The binder covers a patch of the phosphocarrier protein from Salisediminibacterium halotolerans where a short, leucine-rich helix lies beside strands and loops bearing both charged and nonpolar side chains.

Target sequence: MQLTVKTPIFGDNATKITEVAGKYPGKVLVKKDHWVVEAKSLLGLLALALQPGDTVEVELEGDVDNKVVDELVETGLFA

The binder is an antibody Fv, with heavy chain (HC) and light chain (LC) residues numbered sequentially along each chain.

Starting design: VH: DVQLQESGPSLVKPSQTLSLTCSVTGDSINILAWSWIRKFPGNRLEYMGFVLYDGSAIYNPSLKSRISITRDTSKNQYYLDLNSVTTEDTATYYCANLLVDYWGQGTLVTVSA VL: DIVLTQSPATLSVTPGNSVSLSCRASQSISDVLHWYQQKSHESPRLLIKYASELMSGIPSRFSGSGSGTDFTLSINSVETEDFGMYFCQQSYGLLATFGGGTKLEIK

Predicted structure:
Amino acid sequence: MQLTVKTPIFGDNATKITEVAGKYPGKVLVKKDHWVVEAKSLLGLLALALQPGDTVEVELEGDVDNKVVDELVETGLFA
Amino acid sequence: DVQLQESGPSLVKPSQTLSLTCSVTGDSINILAWSWIRKFPGNRLEYMGFVLYDGSAIYNPSLKSRISITRDTSKNQYYLDLNSVTTEDTATYYCANLLVDYWGQGTLVTVSA
Amino acid sequence: DIVLTQSPATLSVTPGNSVSLSCRASQSISDVLHWYQQKSHESPRLLIKYASELMSGIPSRFSGSGSGTDFTLSINSVETEDFGMYFCQQSYGLLATFGGGTKLEIK
């Protein structure tokens, strides 16, 4: 699933993402170029340096509901 | 591939400032955050902090009053300044990006009178 | 701080035997736990990320398991090149922390 970043991802914004992903025991992988980060990792999200207009691919592994993608969009941080 | 090289003094006197440079080369270096990590005698590793693409930095609270991590994007260099050092700051210092497992070779810094 | 406690501190093994290394977190860190190897005079090398994902180029005799607070690195049929230090590291929190390490040495 491809998402576009709407807002710079750092600080409280990054915490919103880790909270959404943290609801699920499975992996929520955020991919930018050749970089792959688990969305539960605050350090990893900050290291991706996501900016408005960046595109990311979200990949789900294991016990995680597909609605997590909609929940990420509902944060207002992605479209 | 990304390559990292630490440079700086190998000997620093107590109460002085330890200053190190990390030179970064390779693809996609401007979109990653860069860290400083040190390994004490006895093999304990400590994550000191990192600097983001916009120049803001996040520090280990135990070092916050003494540490500065900065970036010069025109040179692709990252810097560590650690003030008021003591012999307890003797360690091998690494620059690294843990996201992609890129580490410098490490540089031993000894703090001694 | 998220404290990672590694055990044992030293593990002596005859090549060909299998071993397990333990890492325990002071609070749940989900699966955001990574394993590094560091040989003498070398920089650390990432073996396993996110508890169980083997990095490219790492021999399949290495494996990782665990979630929450208890994590294990397993080495099946230890080879002489495997001796060295092993560290766990978490990136669940804003600031990464490392375990104290396990030294794997020849018996």
């Amino acid at each position: 699933m491809q998402l576009t970043v709407k807002t710079p991802i750092f600080g409280d914004n990054a915490t919103k993402i880790t909270e959404v992903a943290g609801k699920y025991p499975g992996k929520v992988l955020v991919k930018k170029d050749h970089w792959v980060v688990e969305a539960k990792s605050l350090l990893g999200l900050l290291a991706l340096a996501l900016q408005p207009g960046d595109t990311v691919e979200v990949e789900l592994e294991g016990d995680v509901d597909n609605k997590v993608v909609d929940e990420l969009v509902e944060t207002g941080l992605f479209a | 591939d990304v390559q990292l090289q630490e440079s700086g003094p190998s000997l620093v006197k107590p109460s002085q400032t330890l200053s190190l440079t990390c030179s970064v080369t390779g693809d996609s270096i401007n979109i990653l955050a860069w860290s400083w990590i040190r390994k004490f005698p006895g093999n304990r590793l400590e994550y000191m902090g990192f600097v983001l693409y916009d120049g803001s930095a996040i520090y280990n609270p135990s070092l916050k009053s003494r540490i500065s991590i900065t970036r010069d994007t025109s040179k692709n260099q990252y810097y560590l300044d650690l003030n008021s050092v003591t012999t307890e700051d003797t360690a091998t210092y690494y620059c690294a990006n843990l996201l992609v497992d890129y580490w410098g070779q490490g540089t031993l810094v000894t703090v001694s009178a | 701080d998220i404290v990672l406690t590694q055990s044992p501190a030293t593990l002596s093994v005859t090549p060909g035997n299998s071993v397990s290394l333990s890492c325990r977190a002071s609070q749940s860190i989900s699966d955001v736990l990574h394993w590094y190897q560091q040989k003498s005079h070398e920089s650390p090398r990432l073996l396993i990320k996110y508890a169980s994902e083997l990095m490219s180029g790492i021999p399949s005799r290495f494996s990782g398991s665990g979630s929450g607070t208890d994590f294990t690195l397993s080495i099946n049929s230890v080879e002489t090149e495997d001796f060295g230090m092993y560290f766990c590291q978490q990136s669940y929190g804003l600031l990464a922390t490392f375990g104290g390490g396990t030294k794997l040495e020849i018996k």

All structures and binding changes described here are computed, not measured. Each candidate carries one mutation and is compared with the baseline, the best design so far.

## Candidate 1: LC L94E

With L94E in CDR-L3, predicted binding is improved. LC Leu94 packs against target Leu42, whereas glutamate only grazes Leu42, Leu43 and Leu46. These contacts do not explain the gain, although a partly exposed position could suit a charged side chain. The mutation enters the baseline.

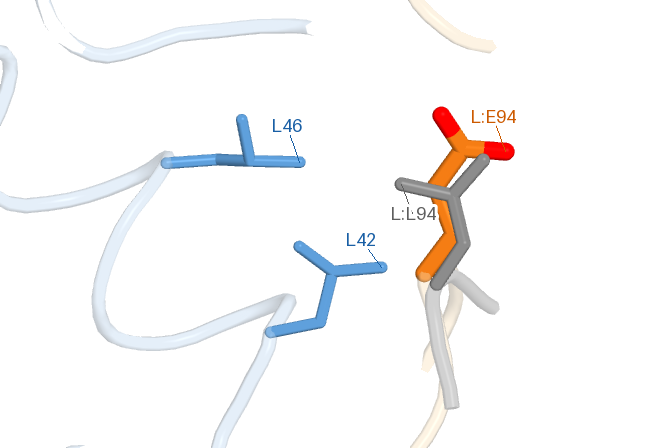
LC L94E is shown near target Leu42 and Leu46, with the old side chain gray, the new one orange and target residues blue. Only one of the repeated predictions is pictured each time, with dashes for its possible hydrogen bonds; the description keeps to bonds found in a majority of the models.

## Candidate 2: LC A96L

The predicted effect of A96L in CDR-L3 is strongly negative. LC Ala96 makes only slight contact with target Leu43, and leucine leaves the complex without a reliable model. There may be no room for a larger side chain, so alanine stays.

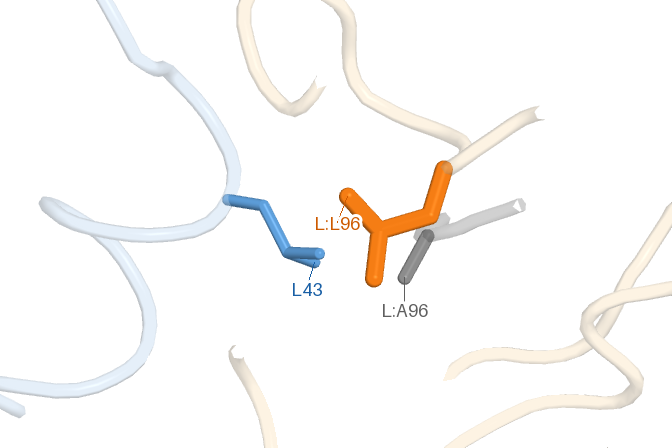
LC A96L is shown with target Leu43.

## Candidate 3: LC S91Q

S91Q, also in CDR-L3, is computed to be unfavorable. LC Ser91 hydrogen-bonds to target Ser41 through both backbone and side chain, and rests against Leu43. The glutamine variant cannot be placed with confidence. Its longer side chain probably cannot reproduce this close fit, and serine is retained.

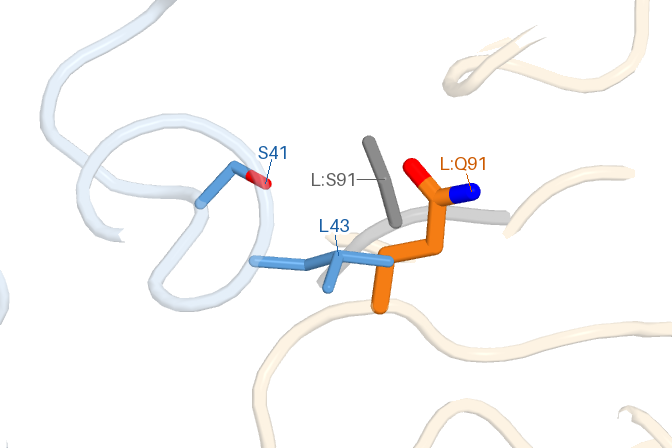
LC S91Q is shown with target Ser41 and Leu43.

## Candidate 4: LC D31E

D31E in CDR-L1 leaves predicted binding essentially unchanged. LC Asp31 lies near the like charge of target Glu38. Glutamate reaches target Lys27 but preserves that likely repulsion. Elsewhere, HC Tyr53 gains contact with target Phe10, while HC Leu52 loses target Leu46. The baseline stands.

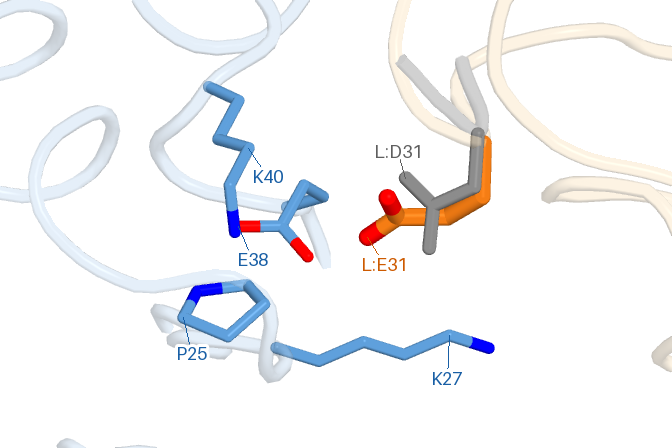
LC D31E is shown with target Pro25, Lys27, Glu38 and Lys40.

## Candidate 5: LC Y50S

The modelled interface deteriorates with Y50S in CDR-L2. LC Tyr50 lies against target Glu38 and hydrogen-bonds to its backbone. Serine keeps a hydroxyl but presumably lacks the reach and surface for either role, and the docking becomes uncertain. Tyrosine remains.

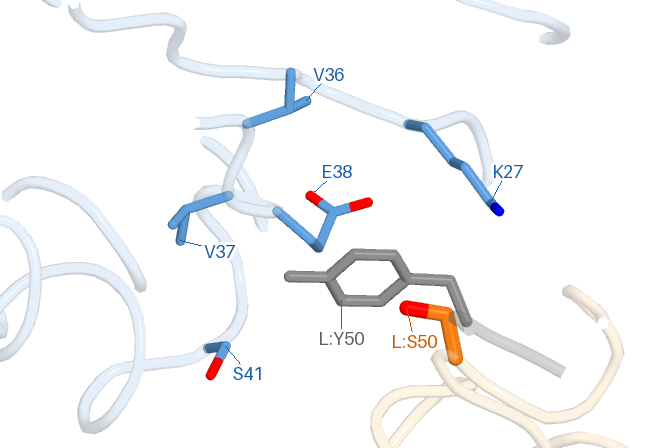
LC Y50S is shown with target Lys27, Val36, Val37, Glu38 and Ser41.

## Candidate 6: HC L99N

Predicted binding is sharply reduced by L99N in CDR-H3. HC Leu99 nestles among target Trp35, Val37, Ala47 and Leu48, while asparagine yields no dependable arrangement of the complex. Burying an amide among these nonpolar groups would cost hydration with little in return. Leucine is kept.

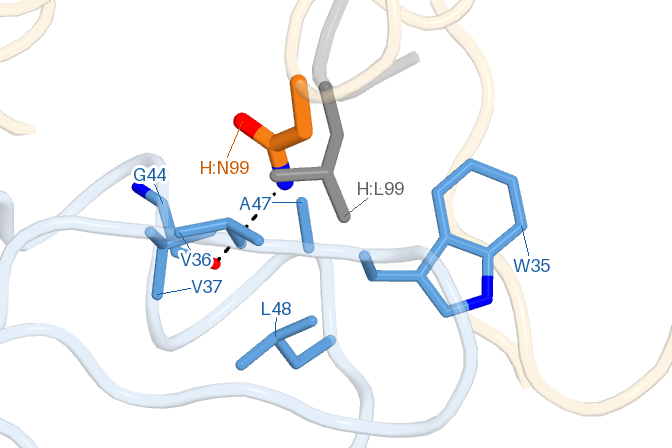
HC L99N is shown with target Trp35, Val36, Val37, Gly44, Ala47 and Leu48.

## Candidate 7: HC A33Q

The modelled interface improves greatly with A33Q in CDR-H1. HC Ala33 only brushes target Ala47, but glutamine hydrogen-bonds to the backbone of Leu46. Carbonyls near the end of a helix often lack partners, which may explain why a long donor suits this spot.

The surrounding packing also shifts. HC Leu99 trades target Val37 for Leu43 and Gly44, and LC Tyr50 picks up Val37. HC Leu32 and Leu52 lose target Trp35 and Leu46, respectively. Gln33 is carried forward.

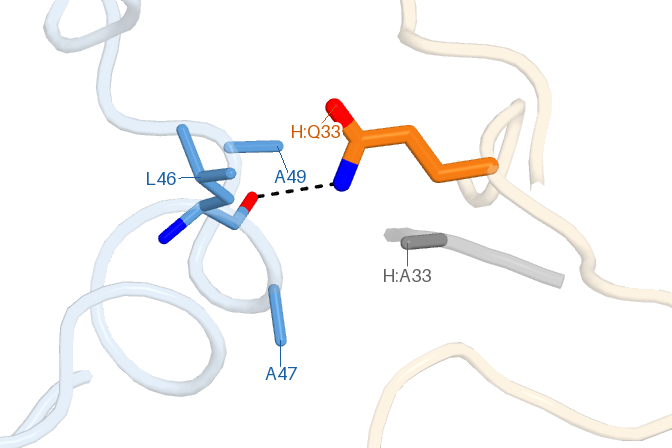
HC A33Q is shown with target Leu46, Ala47 and Ala49.

## Candidate 8: LC G93S

G93S in CDR-L3 has a negative predicted effect. LC Gly93 forms a main-chain hydrogen bond with target Leu43, whereas serine merely skims Leu42 and Leu43. LC Glu94 gains contact with target Leu46, but HC Leu99 loses Leu43 and Gly44. The loop may need a conformation that glycine adopts more easily, so the mutation is dropped.

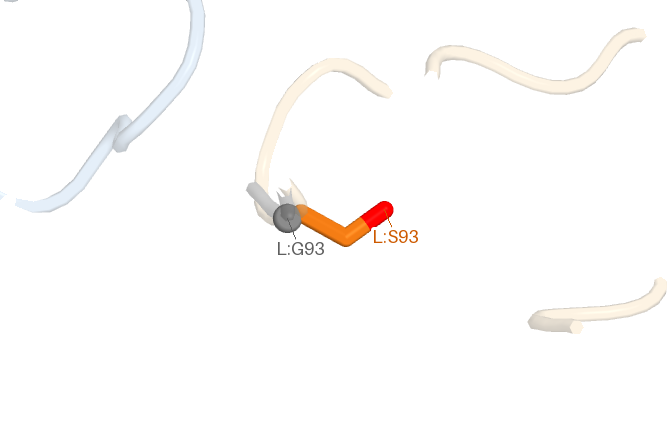
LC G93S is shown with no target residue close enough to be drawn.

## Candidate 9: LC D31E

On the baseline containing HC Gln33, D31E is again computed to be neutral. Here LC Asp31 forms a salt bridge with target Lys27. Glutamate packs against Lys27 and Lys40 and moves the salt bridge to Lys40, but remains near Glu38. Exchanging one lysine partner for another apparently gains little, and aspartate stays.

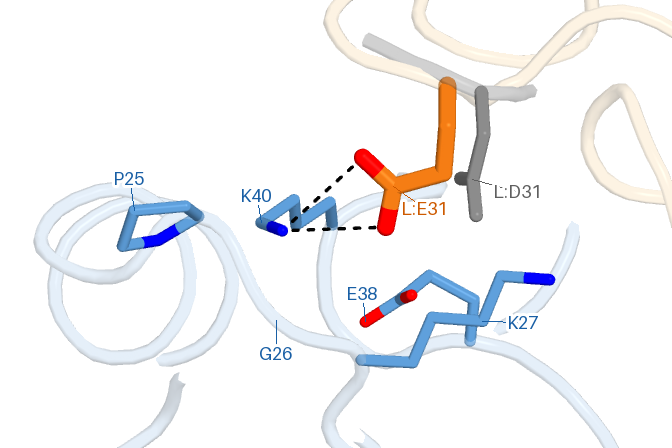
LC D31E is shown with target Pro25, Gly26, Lys27, Glu38 and Lys40.

## Candidate 10: HC Y53W

Y53W in CDR-H2 is computed to be favorable. HC Tyr53 lies against target Phe10, Ala49 and Gln51 and hydrogen-bonds to Gln51. Tryptophan gives up that bond but keeps the packing and extends it to Pro8, suggesting that broader coverage is worth more here. LC Asp31 also settles against target Lys27. Trp53 joins the baseline.

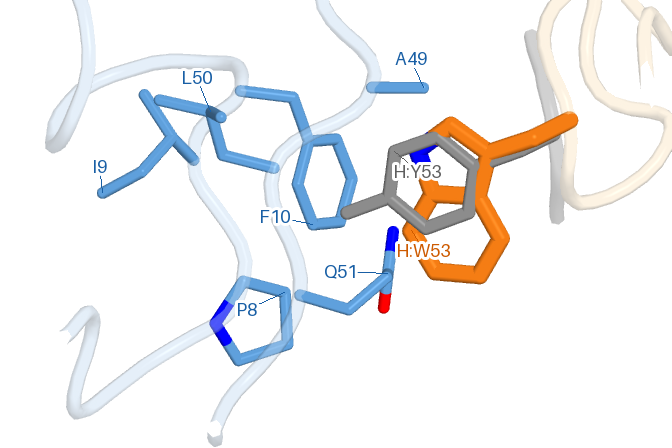
HC Y53W is shown with target Pro8, Ile9, Phe10, Ala49, Leu50 and Gln51.

## Candidate 11: LC D31Y

D31Y improves predicted binding. Like LC Asp31, tyrosine packs against target Lys27, but it also contacts and hydrogen-bonds to Glu38, replacing a likely repulsion with an attraction. This seems to outweigh the loss of LC Val32 packing on target Lys40 and of backbone hydrogen bonds from LC Tyr50 to Lys27 and LC Ser91 to Leu43. The mutation is adopted.

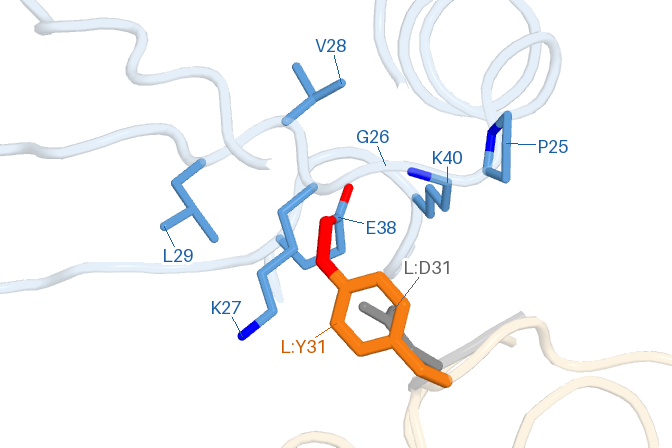
LC D31Y is shown with target Pro25, Gly26, Lys27, Val28, Leu29, Glu38 and Lys40.

## Candidate 12: LC E53D

The modelled interface is about equally good with E53D in CDR-L2. Both LC Glu53 and the shorter aspartate form a salt bridge with target Lys27, whose flexibility probably absorbs the difference in length. The baseline keeps glutamate.

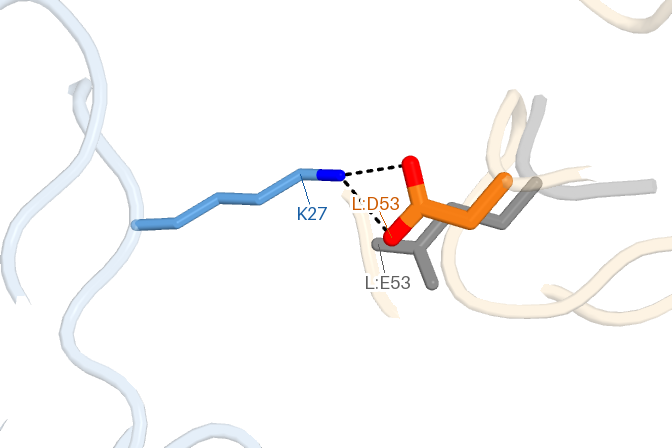
LC E53D is shown with target Lys27.

## Candidate 13: LC Y31F

With Y31F, predicted binding is reduced. Phenylalanine preserves the packing of LC Tyr31 against target Lys27 and Glu38 but loses the hydrogen bond to Glu38. Because only the hydroxyl is removed, the comparison points to that bond as a real contributor in the model. Tyrosine is retained.

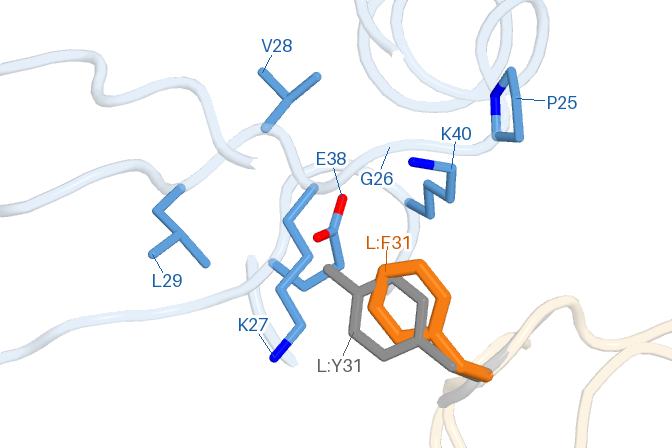
LC Y31F is shown with target Pro25, Gly26, Lys27, Val28, Leu29, Glu38 and Lys40.

## Candidate 14: LC A96M

A96M is computed to be highly unfavorable. The light contact of LC Ala96 with target Leu43 gives way to a complex that cannot be modelled with confidence. Methionine is more flexible than leucine yet also fails, which suggests that bulk is the obstacle. Alanine remains.

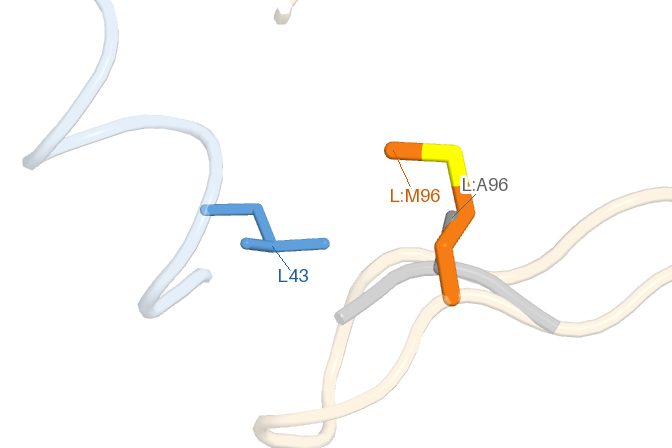
LC A96M is shown with target Leu43.

## Candidate 15: LC A96V

The modelled interface deteriorates markedly with A96V. Valine, like LC Ala96, scarcely contacts target Leu43, but the main-chain hydrogen bonds from LC Tyr92 to target Leu42 and LC Gly93 to Leu43 disappear. Even this modest enlargement seems to displace CDR-L3 from the helix. The mutation is set aside.

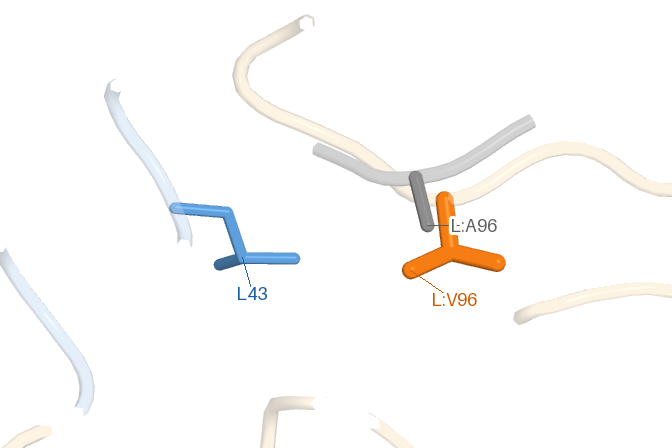
LC A96V is shown with target Leu43.

## Candidate 16: HC Q33D

For Q33D, the predicted effect is large and negative. HC Gln33 hydrogen-bonds to the backbone of target Leu46, while aspartate only grazes Leu46, Ala47 and Ala49. A carboxylate cannot donate to a carbonyl and would probably be repelled by it. Glutamine stays.

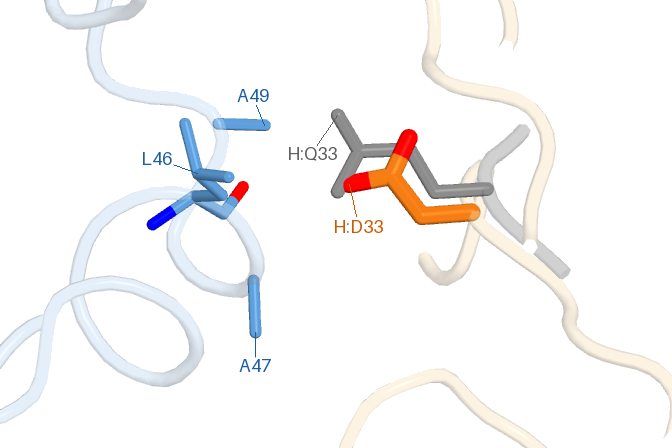
HC Q33D is shown with target Leu46, Ala47 and Ala49.

## Candidate 17: LC Y31H

Predicted binding is effectively unchanged by Y31H. Histidine matches LC Tyr31 in packing against target Lys27 and Glu38 and in hydrogen-bonding to Glu38. Together with the phenylalanine result, this suggests that the position suits a ring bearing a donor. Tyrosine remains in the baseline.

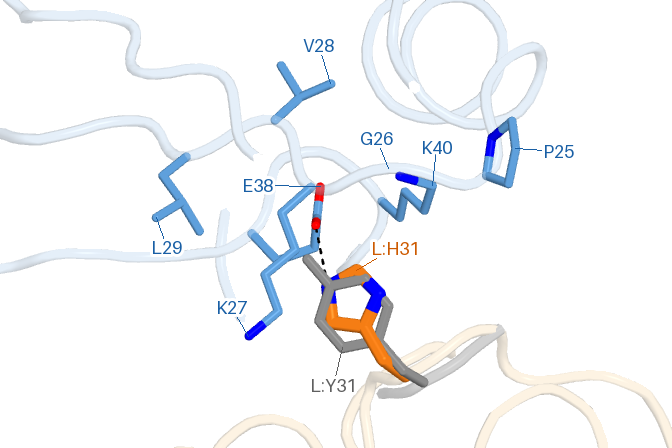
LC Y31H is shown with target Pro25, Gly26, Lys27, Val28, Leu29, Glu38 and Lys40.

## The resulting design

The best design is candidate 11, which combines HC A33Q and Y53W with LC D31Y and L94E. Its interface is modelled with confidence, and its predicted binding is far better than that of the starting design.

Final sequence: VH: DVQLQESGPSLVKPSQTLSLTCSVTGDSINILQWSWIRKFPGNRLEYMGFVLWDGSAIYNPSLKSRISITRDTSKNQYYLDLNSVTTEDTATYYCANLLVDYWGQGTLVTVSA VL: DIVLTQSPATLSVTPGNSVSLSCRASQSISYVLHWYQQKSHESPRLLIKYASELMSGIPSRFSGSGSGTDFTLSINSVETEDFGMYFCQQSYGELATFGGGTKLEIK

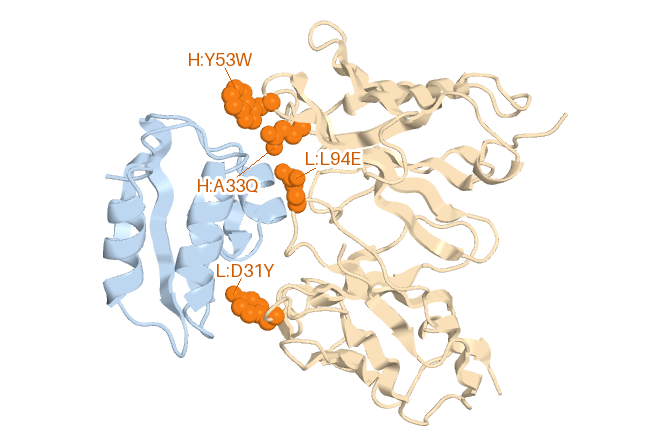
The whole final complex is shown with the target pale blue, the binder pale orange and the side chains that differ from the start as orange spheres.

## What the target favors

The predictions favor nonpolar packing on the target helix, supported by precise hydrogen bonds. HC Phe50, Leu98 and Leu99 together cover target Leu43, Gly44, Leu46 and Ala47, and the polar replacement tried at HC 99 is costly. HC 33 prefers a long donor, glutamine, that reaches the Leu46 backbone; aspartate is best avoided. HC 53 favors the broad tryptophan ring against target Pro8, Ala49 and Gln51.

CDR-L3 appears to need a close approach to target Ser41, Leu42 and Leu43. The models favor serine at LC 91, glycine at LC 93 and alanine at LC 96, and penalize every enlargement tried at these positions. Glutamate is preferred to leucine at LC 94, for reasons the contacts leave unclear.

Around target Glu38, the predictions favor rings that can hydrogen-bond: tyrosine rather than serine at LC 50, and tyrosine or histidine rather than an acid or phenylalanine at LC 31. Negative charge is accommodated at LC 53, where either glutamate or aspartate pairs with target Lys27.